# Nanobody changes against a Streptomyces RelE/ParE family toxin

The target is a type II toxin-antitoxin system RelE/ParE family toxin from Streptomyces.

Target sequence: MYKLRYSPPVEAVWDSLPDQARDEFTRAIAAACDDPWKHTKPRGEDPRDVRRILHLQHTVAGLLIMEAATFGRIYVDSLDYLS

Starting nanobody, numbered sequentially along the chain: EVQLVESGGGLVQPGGSLRLSCAASGRINSSYIIGWFRQAPGQEREFVALILLAGGSTDYSDSAKGRFTISRDNAKNTVYLQMNSLKPEDTGVYFCAARQLLSSTYKYWGQGTQVTVSS

Predicted starting complex, target first:
């Protein structure tokens, strides 16, 4: 199980999202926190790239998978509203 | 616009168990995290446990791990804190609180329910 981290710019985008986009992102990120390698796409061609893309109907997010000694983390480094 | 009401507190002997409930109403949906916090007399409020309403991911404080379980009722907007192996140091007022997934603060708070662990 991965813990979620994010930055103030990402929070600002989140605060502006409609409920439908927030709901969609939340469901997808919950799945990614359970198994990020299965539920996200790598940014490049390497399936082990820690830089992931989560492309949904209403948003697209850049994620970083970070392993710590006792647990993993997913850092949301970008979030963009598509409409 | 979110209302939270705690219940289930009471007096219990050390080693006993209690189940707290947090009933949520208003504009609450899957993007919310519900957390439990507690405050002992003369102490600052401290985090106990949380659950993400979408998918049910949980996290616990060190003092709660292995003894407390946070869960939700899929049919209701109700979150539970099952507290086992209670100790006198678990005494305090327990609050539930709500925040959205990518918000920095818990915006909505309940009134609290008293838990007293005493022999």

All structures here are computed, and every statement about binding comes from a prediction, with nothing measured.

## CDR1, CDR2 and the leucines of CDR3

The first mutant is N29D, in CDR1, where the binder's N29 only grazes target D19. It scores below the starting design, which remains the running best. The model cannot place this mutant reliably. A likely reason is that the new carboxylate is repelled by the acidic D19 and D23 of the target.

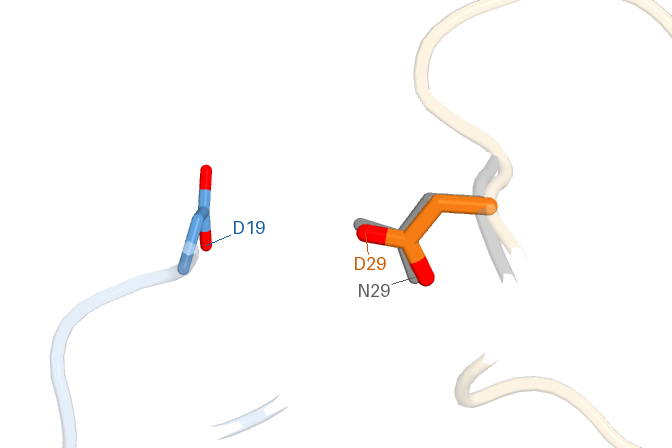
N29D near target D19, with the old side chain in gray, the new one in orange and target residues in blue. Here and below, any dashes link polar atoms that lie close in one sampled model; the text follows the consensus of the predictions, so the two can differ.

L101E changes a CDR3 leucine that rests against target L4, W14, F25 and T26. Predicted binding is far weaker, and the change is dropped. No dependable pose emerges. Glutamate would have to give up water to sit on this largely nonpolar surface, probably with little in return.

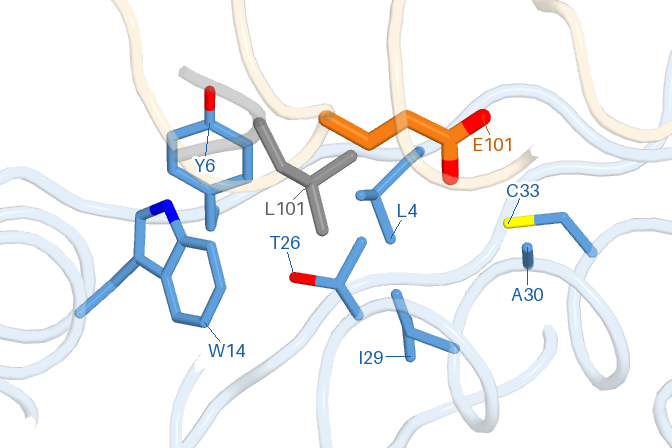
L101E with target L4, Y6, W14, T26, I29, A30 and C33.

In S30V+A54V, CDR1 gives up a serine hydrogen-bonded to target D23, and CDR2 an alanine that brushes target T26, R27 and A30. The pair scores far above the start and becomes the running best. V30 now lies against target D23, T26 and R27, and V54 against target T26 and A30. Some contacts lapse: binder S31 with target R22, binder L52 with target T26, and binder L101 with target F25. The valines probably cover enough of the helix face to outweigh these losses and the missing hydrogen bond, though their shares cannot be separated.

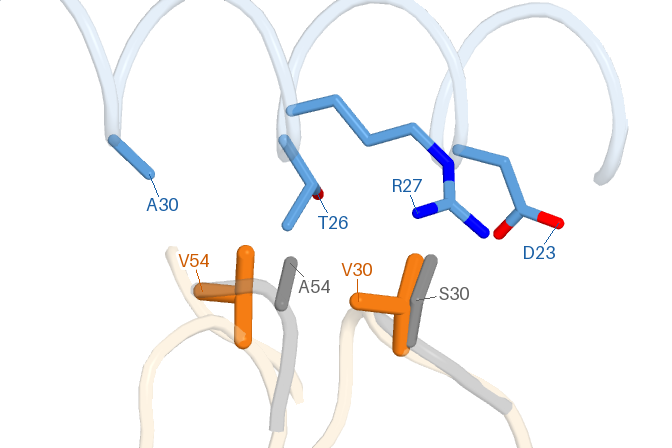
S30V+A54V with target D23, T26, R27 and A30.

L102F replaces a CDR3 leucine nestled among target L4, Y6, W14 and F25. This mutant is predicted to bind much more weakly than the running best and is set aside. The ring keeps those partners and also reaches target V10, I29 and V76. However, binder V30 loses target D23 and T26, and binder S103 loses its backbone hydrogen bond to target Y6. The bulkier side chain may fit only by shifting the rest of the nanobody, so extra local contact can cost more than it gains.

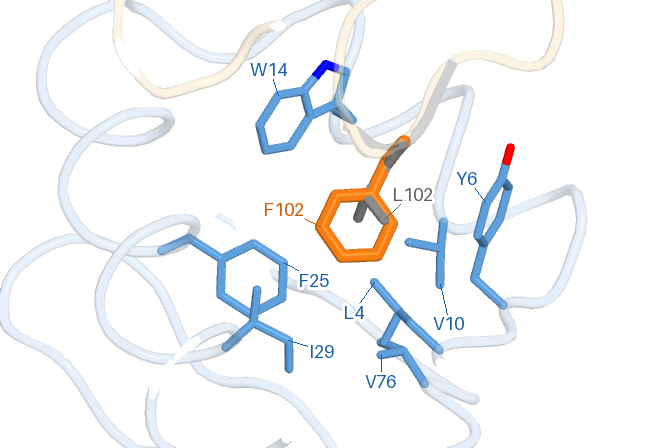
L102F with target L4, Y6, V10, W14, F25, I29 and V76.

R27K+S31R+S57H alters the binder's R27, which forms a salt bridge with target D19, its S31, which sits against target W14 and T26, and its S57 in CDR2, which skims target M1. The mutant scores far below the running best and is not kept. Its placement is uncertain. Lysine preserves the charge, so a long arginine crowding position 31 near target R22 is a plausible cause, but no change is isolated.

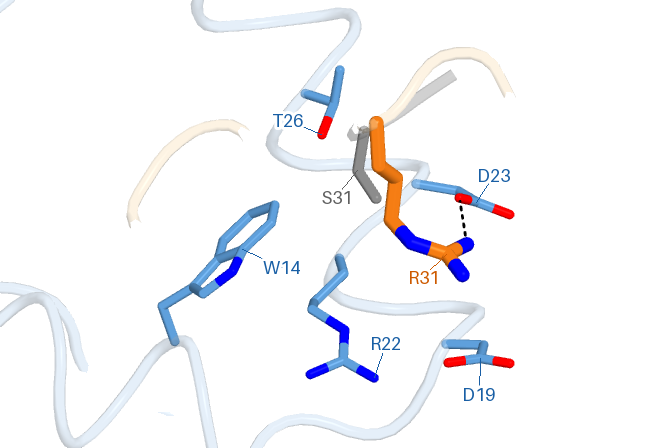
S31R with target W14, D19, R22, D23 and T26.

## CDR3 and its neighbouring loops

Next is L101Y+S104T. In the running best, L101 contacts target L4, W14 and T26, while S104 hydrogen-bonds to target E11 through backbone and side chain. The pair is predicted to bind far more weakly and is discarded. With no trustworthy pose, the cause is a guess: tyrosine may be too large, or threonine's methyl group may disturb the bonds to E11.

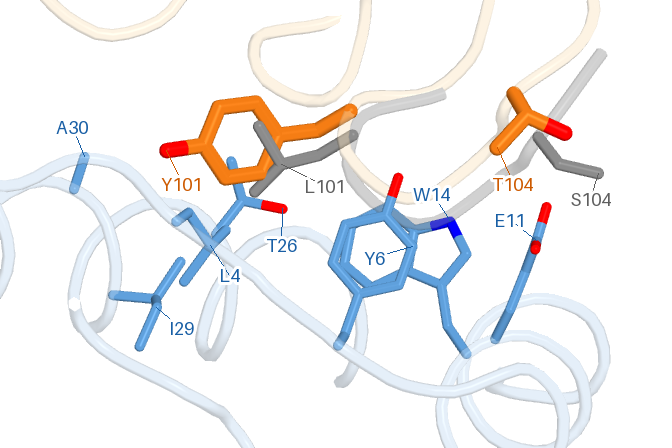
L101Y+S104T with target L4, Y6, E11, W14, T26, I29 and A30.

R99H+L101W changes the same leucine along with CDR3's R99, which has only a glancing contact with target Y6. It scores well below the running best, which stays. The model settles on no clear complex. Tryptophan is hydrophobic but may not fit a space suited to leucine, and histidine could also contribute.

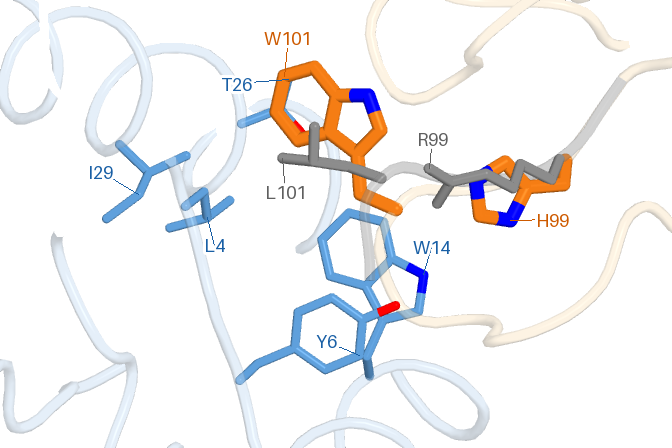
R99H+L101W, laid onto the earlier design's pose, with target L4, Y6, W14, T26 and I29.

R27S+S31G shortens two CDR1 residues, the arginine paired with target D19 and the serine against target W14 and T26. Much weaker binding is predicted, so neither change goes forward. No reliable docking results. Serine cannot form the salt bridge, and glycine removes a side chain while loosening the loop; either could matter.

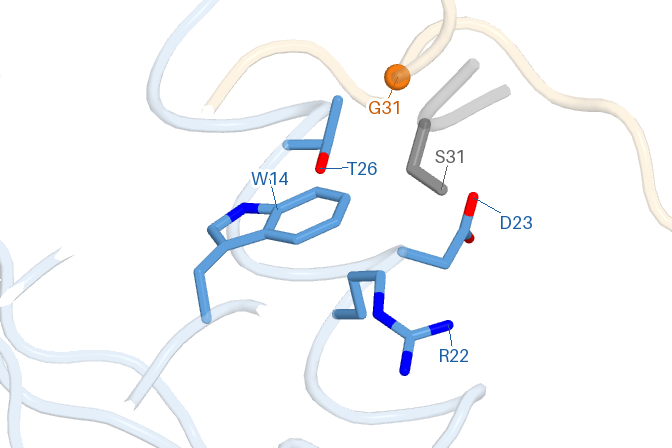
S31G with target W14, R22, D23 and T26.

S57D+L101E puts acids in place of the serine near target M1 and the leucine against target L4, W14 and T26. This mutant falls far below the running best and is dropped. Its binding mode is unresolved. L101E alone caused a large drop in the starting design, so it is probably sufficient here, leaving the effect of S57D unknown.

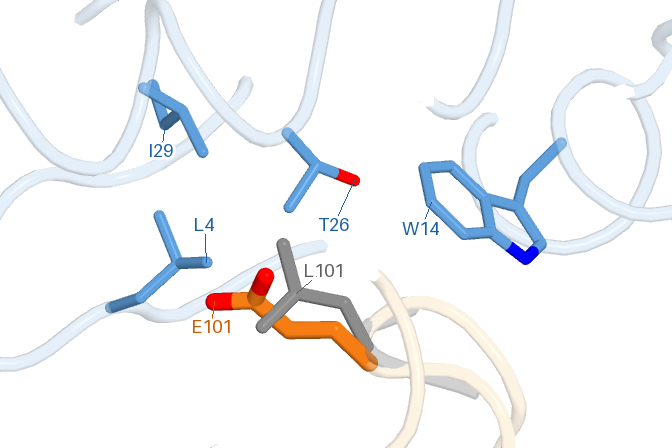
L101E, laid onto the earlier design's pose, with target L4, W14, T26 and I29.

N29Y+R99E+L101I involves N29, which now leans on target D23, R99 at the edge of target Y6, and L101 by target L4, W14 and T26. The running best holds, as the mutant is predicted to bind far more weakly. No convincing pose is found. Isoleucine branches closer to the backbone than leucine, but a large ring at 29 or the charge reversal at 99 could equally be responsible.

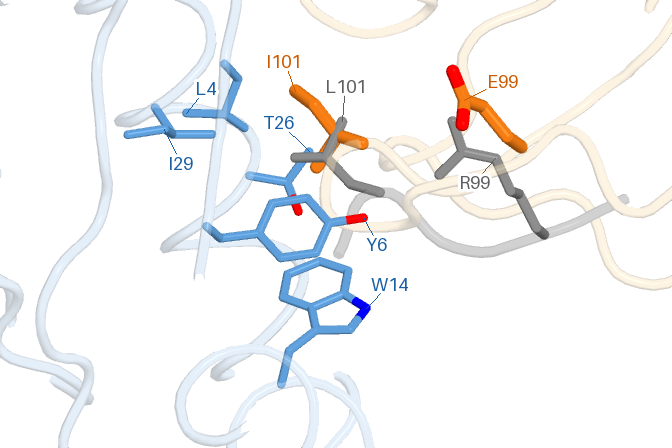
R99E and L101I with target L4, Y6, W14, T26 and I29.

R99S+S103A+S104P lies entirely in CDR3. R99 brushes target Y6, S103 bonds to target Y6 through its backbone and also to target D15, and S104 bonds to target E11. The mutant scores far below the running best and is left behind. The complex is poorly defined. Alanine lacks a hydroxyl, and proline lacks both that and a backbone NH, so the loop probably loses much of its hydrogen bonding.

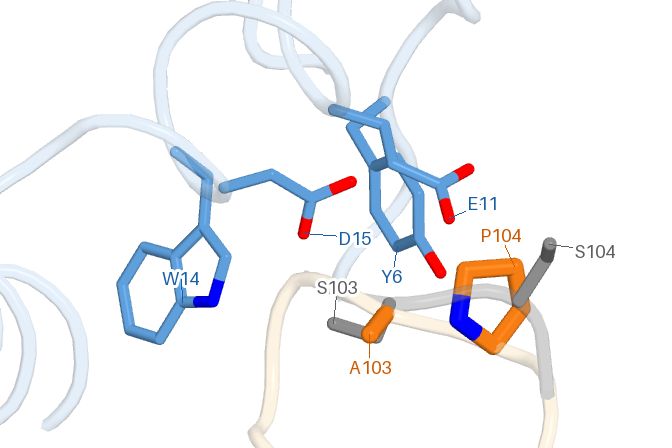
S103A and S104P, laid onto the earlier design's pose, with target Y6, E11, W14 and D15.

L101P+L102M+S104N replaces both leucines around target W14 and the serine bonded to target E11. Predicted binding weakens sharply, and the running best is unchanged. The model offers no firm placement. Proline may bend the loop away from the hydrophobic patch, although methionine and asparagine cannot be cleared.

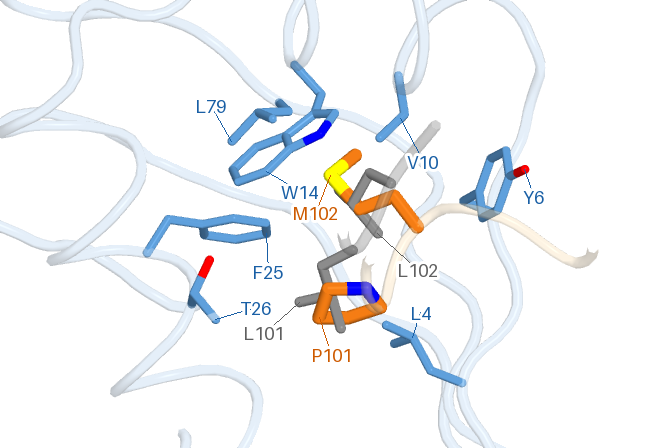
L101P and L102M with target L4, Y6, V10, W14, F25, T26 and L79.

With L101D+L102R, charged residues take over from the leucines that together cover target L4, Y6, W14, F25 and T26. The pair scores far below the running best and is not retained. There is no credible pose to inspect, but burying charges among these mostly nonpolar side chains is likely to be costly.

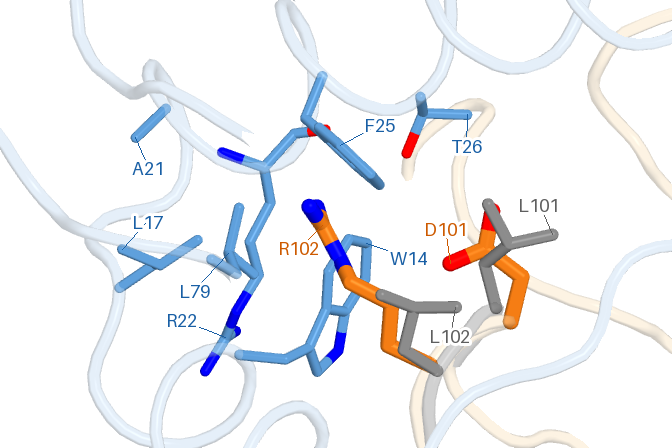
L101D+L102R, laid onto the earlier design's pose, with target W14, L17, A21, R22, F25, T26 and L79.

S57I+L101Q changes the serine skimming target M1 and the leucine against target L4, W14 and T26. It is predicted to bind much more weakly and is dropped. The docking is again uncertain. Glutamine is uncharged, yet its amide still needs hydrogen-bond partners that this patch may not supply; S57I is not tested separately.

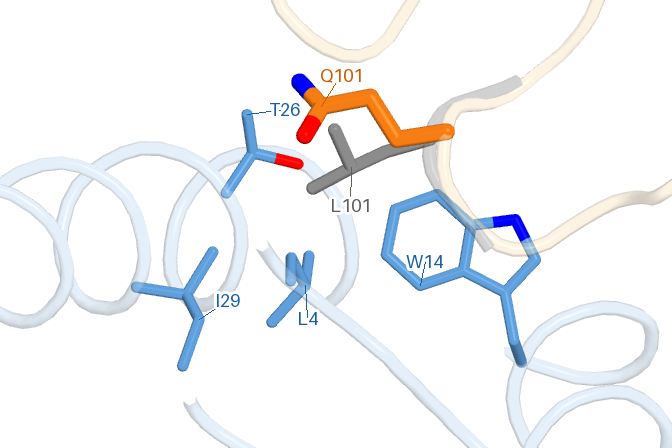
L101Q, laid onto the earlier design's pose, with target L4, W14, T26 and I29.

L102E+S103F exchanges the leucine among target L4, Y6, W14 and F25 and the serine bonded to target Y6 and D15. The mutant lands far below the running best, which stands. No well-defined complex is predicted. Both changes look mismatched, with an acid facing nonpolar residues and a bulky ring where a small polar residue served.

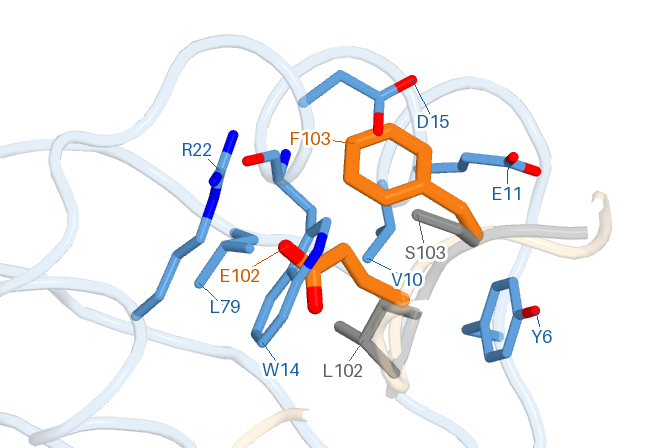
L102E+S103F, laid onto the earlier design's pose, with target Y6, V10, E11, W14, D15, R22 and L79.

## CDR2 and the residues around the target helix

S57N changes only the CDR2 serine that skims target M1. It scores about level with the running best and is not adopted. Asparagine makes the same faint contact, which suggests that this peripheral position is indifferent to a modest polar swap.

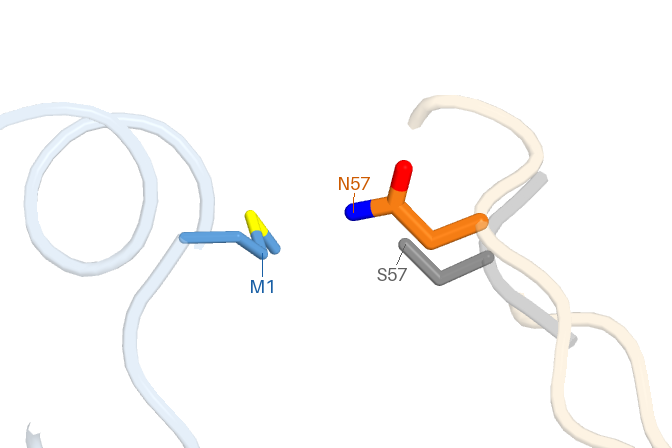
S57N beside target M1.

G55N+T58A+Q100G changes two CDR2 residues with no consistent target contact, plus CDR3's Q100, which lies against target W14 and R22 and hydrogen-bonds to both. The mutant is predicted to bind more tightly and becomes the running best. N55 lightly touches target M1 and A30, A58 makes no lasting contact, and G100 merely grazes target W14. Binder S31 regains target R22 and binder V54 gains target R27, while binder V30 loses target T26.

The contacts do not readily explain the gain. Removing the glutamine may let the loops settle closer to the helix, but no single change can be credited. Q100's hydrogen bonds are dispensable, at least in this combination.

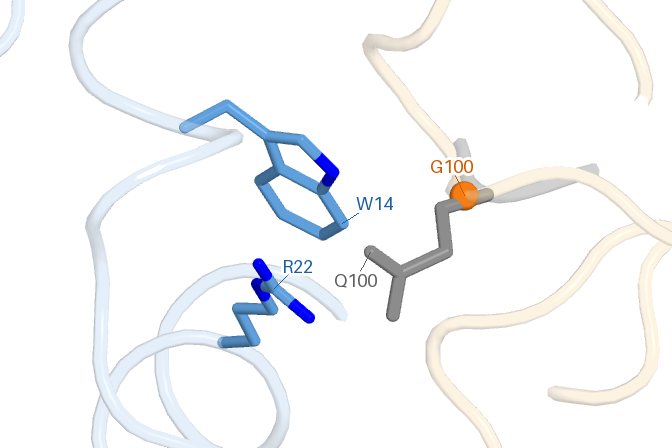
Q100G with target W14 and R22.

N29T returns to the CDR1 asparagine, which in this running best just brushes target D19. It scores above the running best and takes its place. T29 rests against target D23 and hydrogen-bonds to it. A compact, neutral hydroxyl side chain probably suits this acidic stretch, in keeping with the lower score for aspartate here.

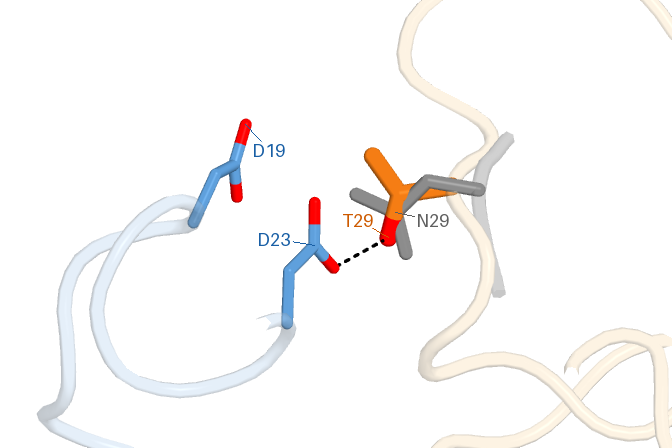
N29T with target D19 and D23.

V30L+Y32R+L102R alters V30, against target D23 and R27, Y32 in CDR1, at the fringe of target R22, and L102, among target L4, Y6, W14 and F25. Far weaker binding is predicted, and the mutant is not kept. Its pose is unreliable. Arginine in the hydrophobic site at 102 is a likely cause, though a larger residue at 30 or a positive charge near target R22 may add to it.

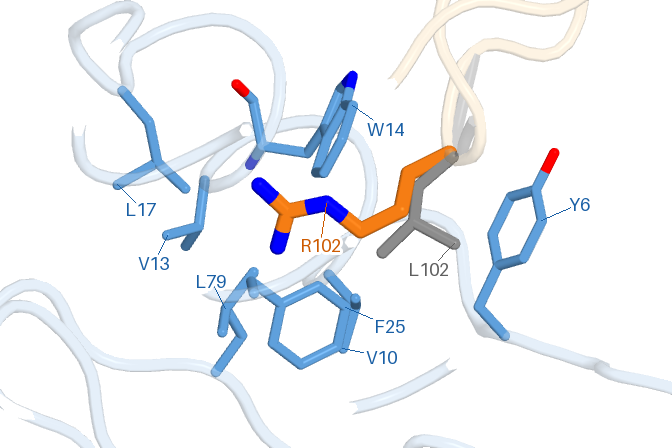
L102R, laid onto the earlier design's pose, with target Y6, V10, V13, W14, L17, F25 and L79.

## What the predictions favor against this target

The best design overall carries N29T+S30V+A54V+G55N+T58A+Q100G. It scores far above the start, and its interface is modelled with confidence.

Final sequence: EVQLVESGGGLVQPGGSLRLSCAASGRITVSYIIGWFRQAPGQEREFVALILLVNGSADYSDSAKGRFTISRDNAKNTVYLQMNSLKPEDTGVYFCAARGLLSSTYKYWGQGTQVTVSS

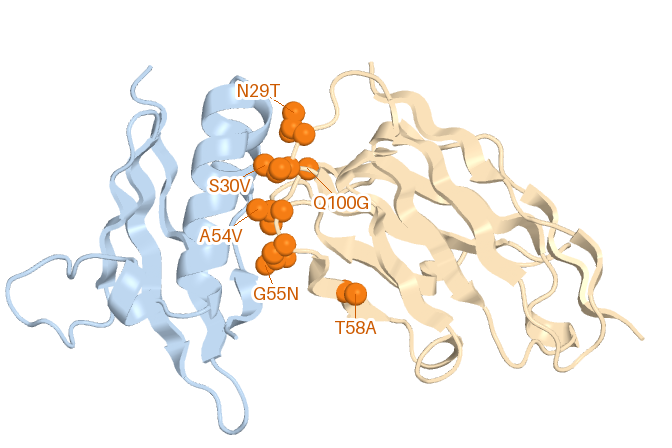
The final complex, with the target in pale blue, the binder in pale orange and side chains that differ from the start as orange spheres.

The predictions favor leucines at binder positions 101 and 102, covering the target's patch of L4, Y6, W14, F25 and T26. Every mutant altering either scores far lower, although only L101E and L102F are tested alone. Next to them, small polar S103 and S104 supply hydrogen bonds to target Y6 and E11.

Along the target helix, the favored binder has R27 paired with target D19, T29 bonded to target D23, and a small S31 against target W14 and R22. Valines at 30 and 54 together cover target D23, T26, R27 and A30. Support for binder R27, S31, S103 and S104 comes only from their contacts and from combined changes. Position 100 can be glycine, at least alongside G55N+T58A, and position 57 tolerates asparagine.

The predictions argue against charges or large rings in place of the leucines, against an acid at 29, and probably against proline in the contacting part of CDR3. They favor modest side chains that add contact with the helix while leaving the leucine pair in place.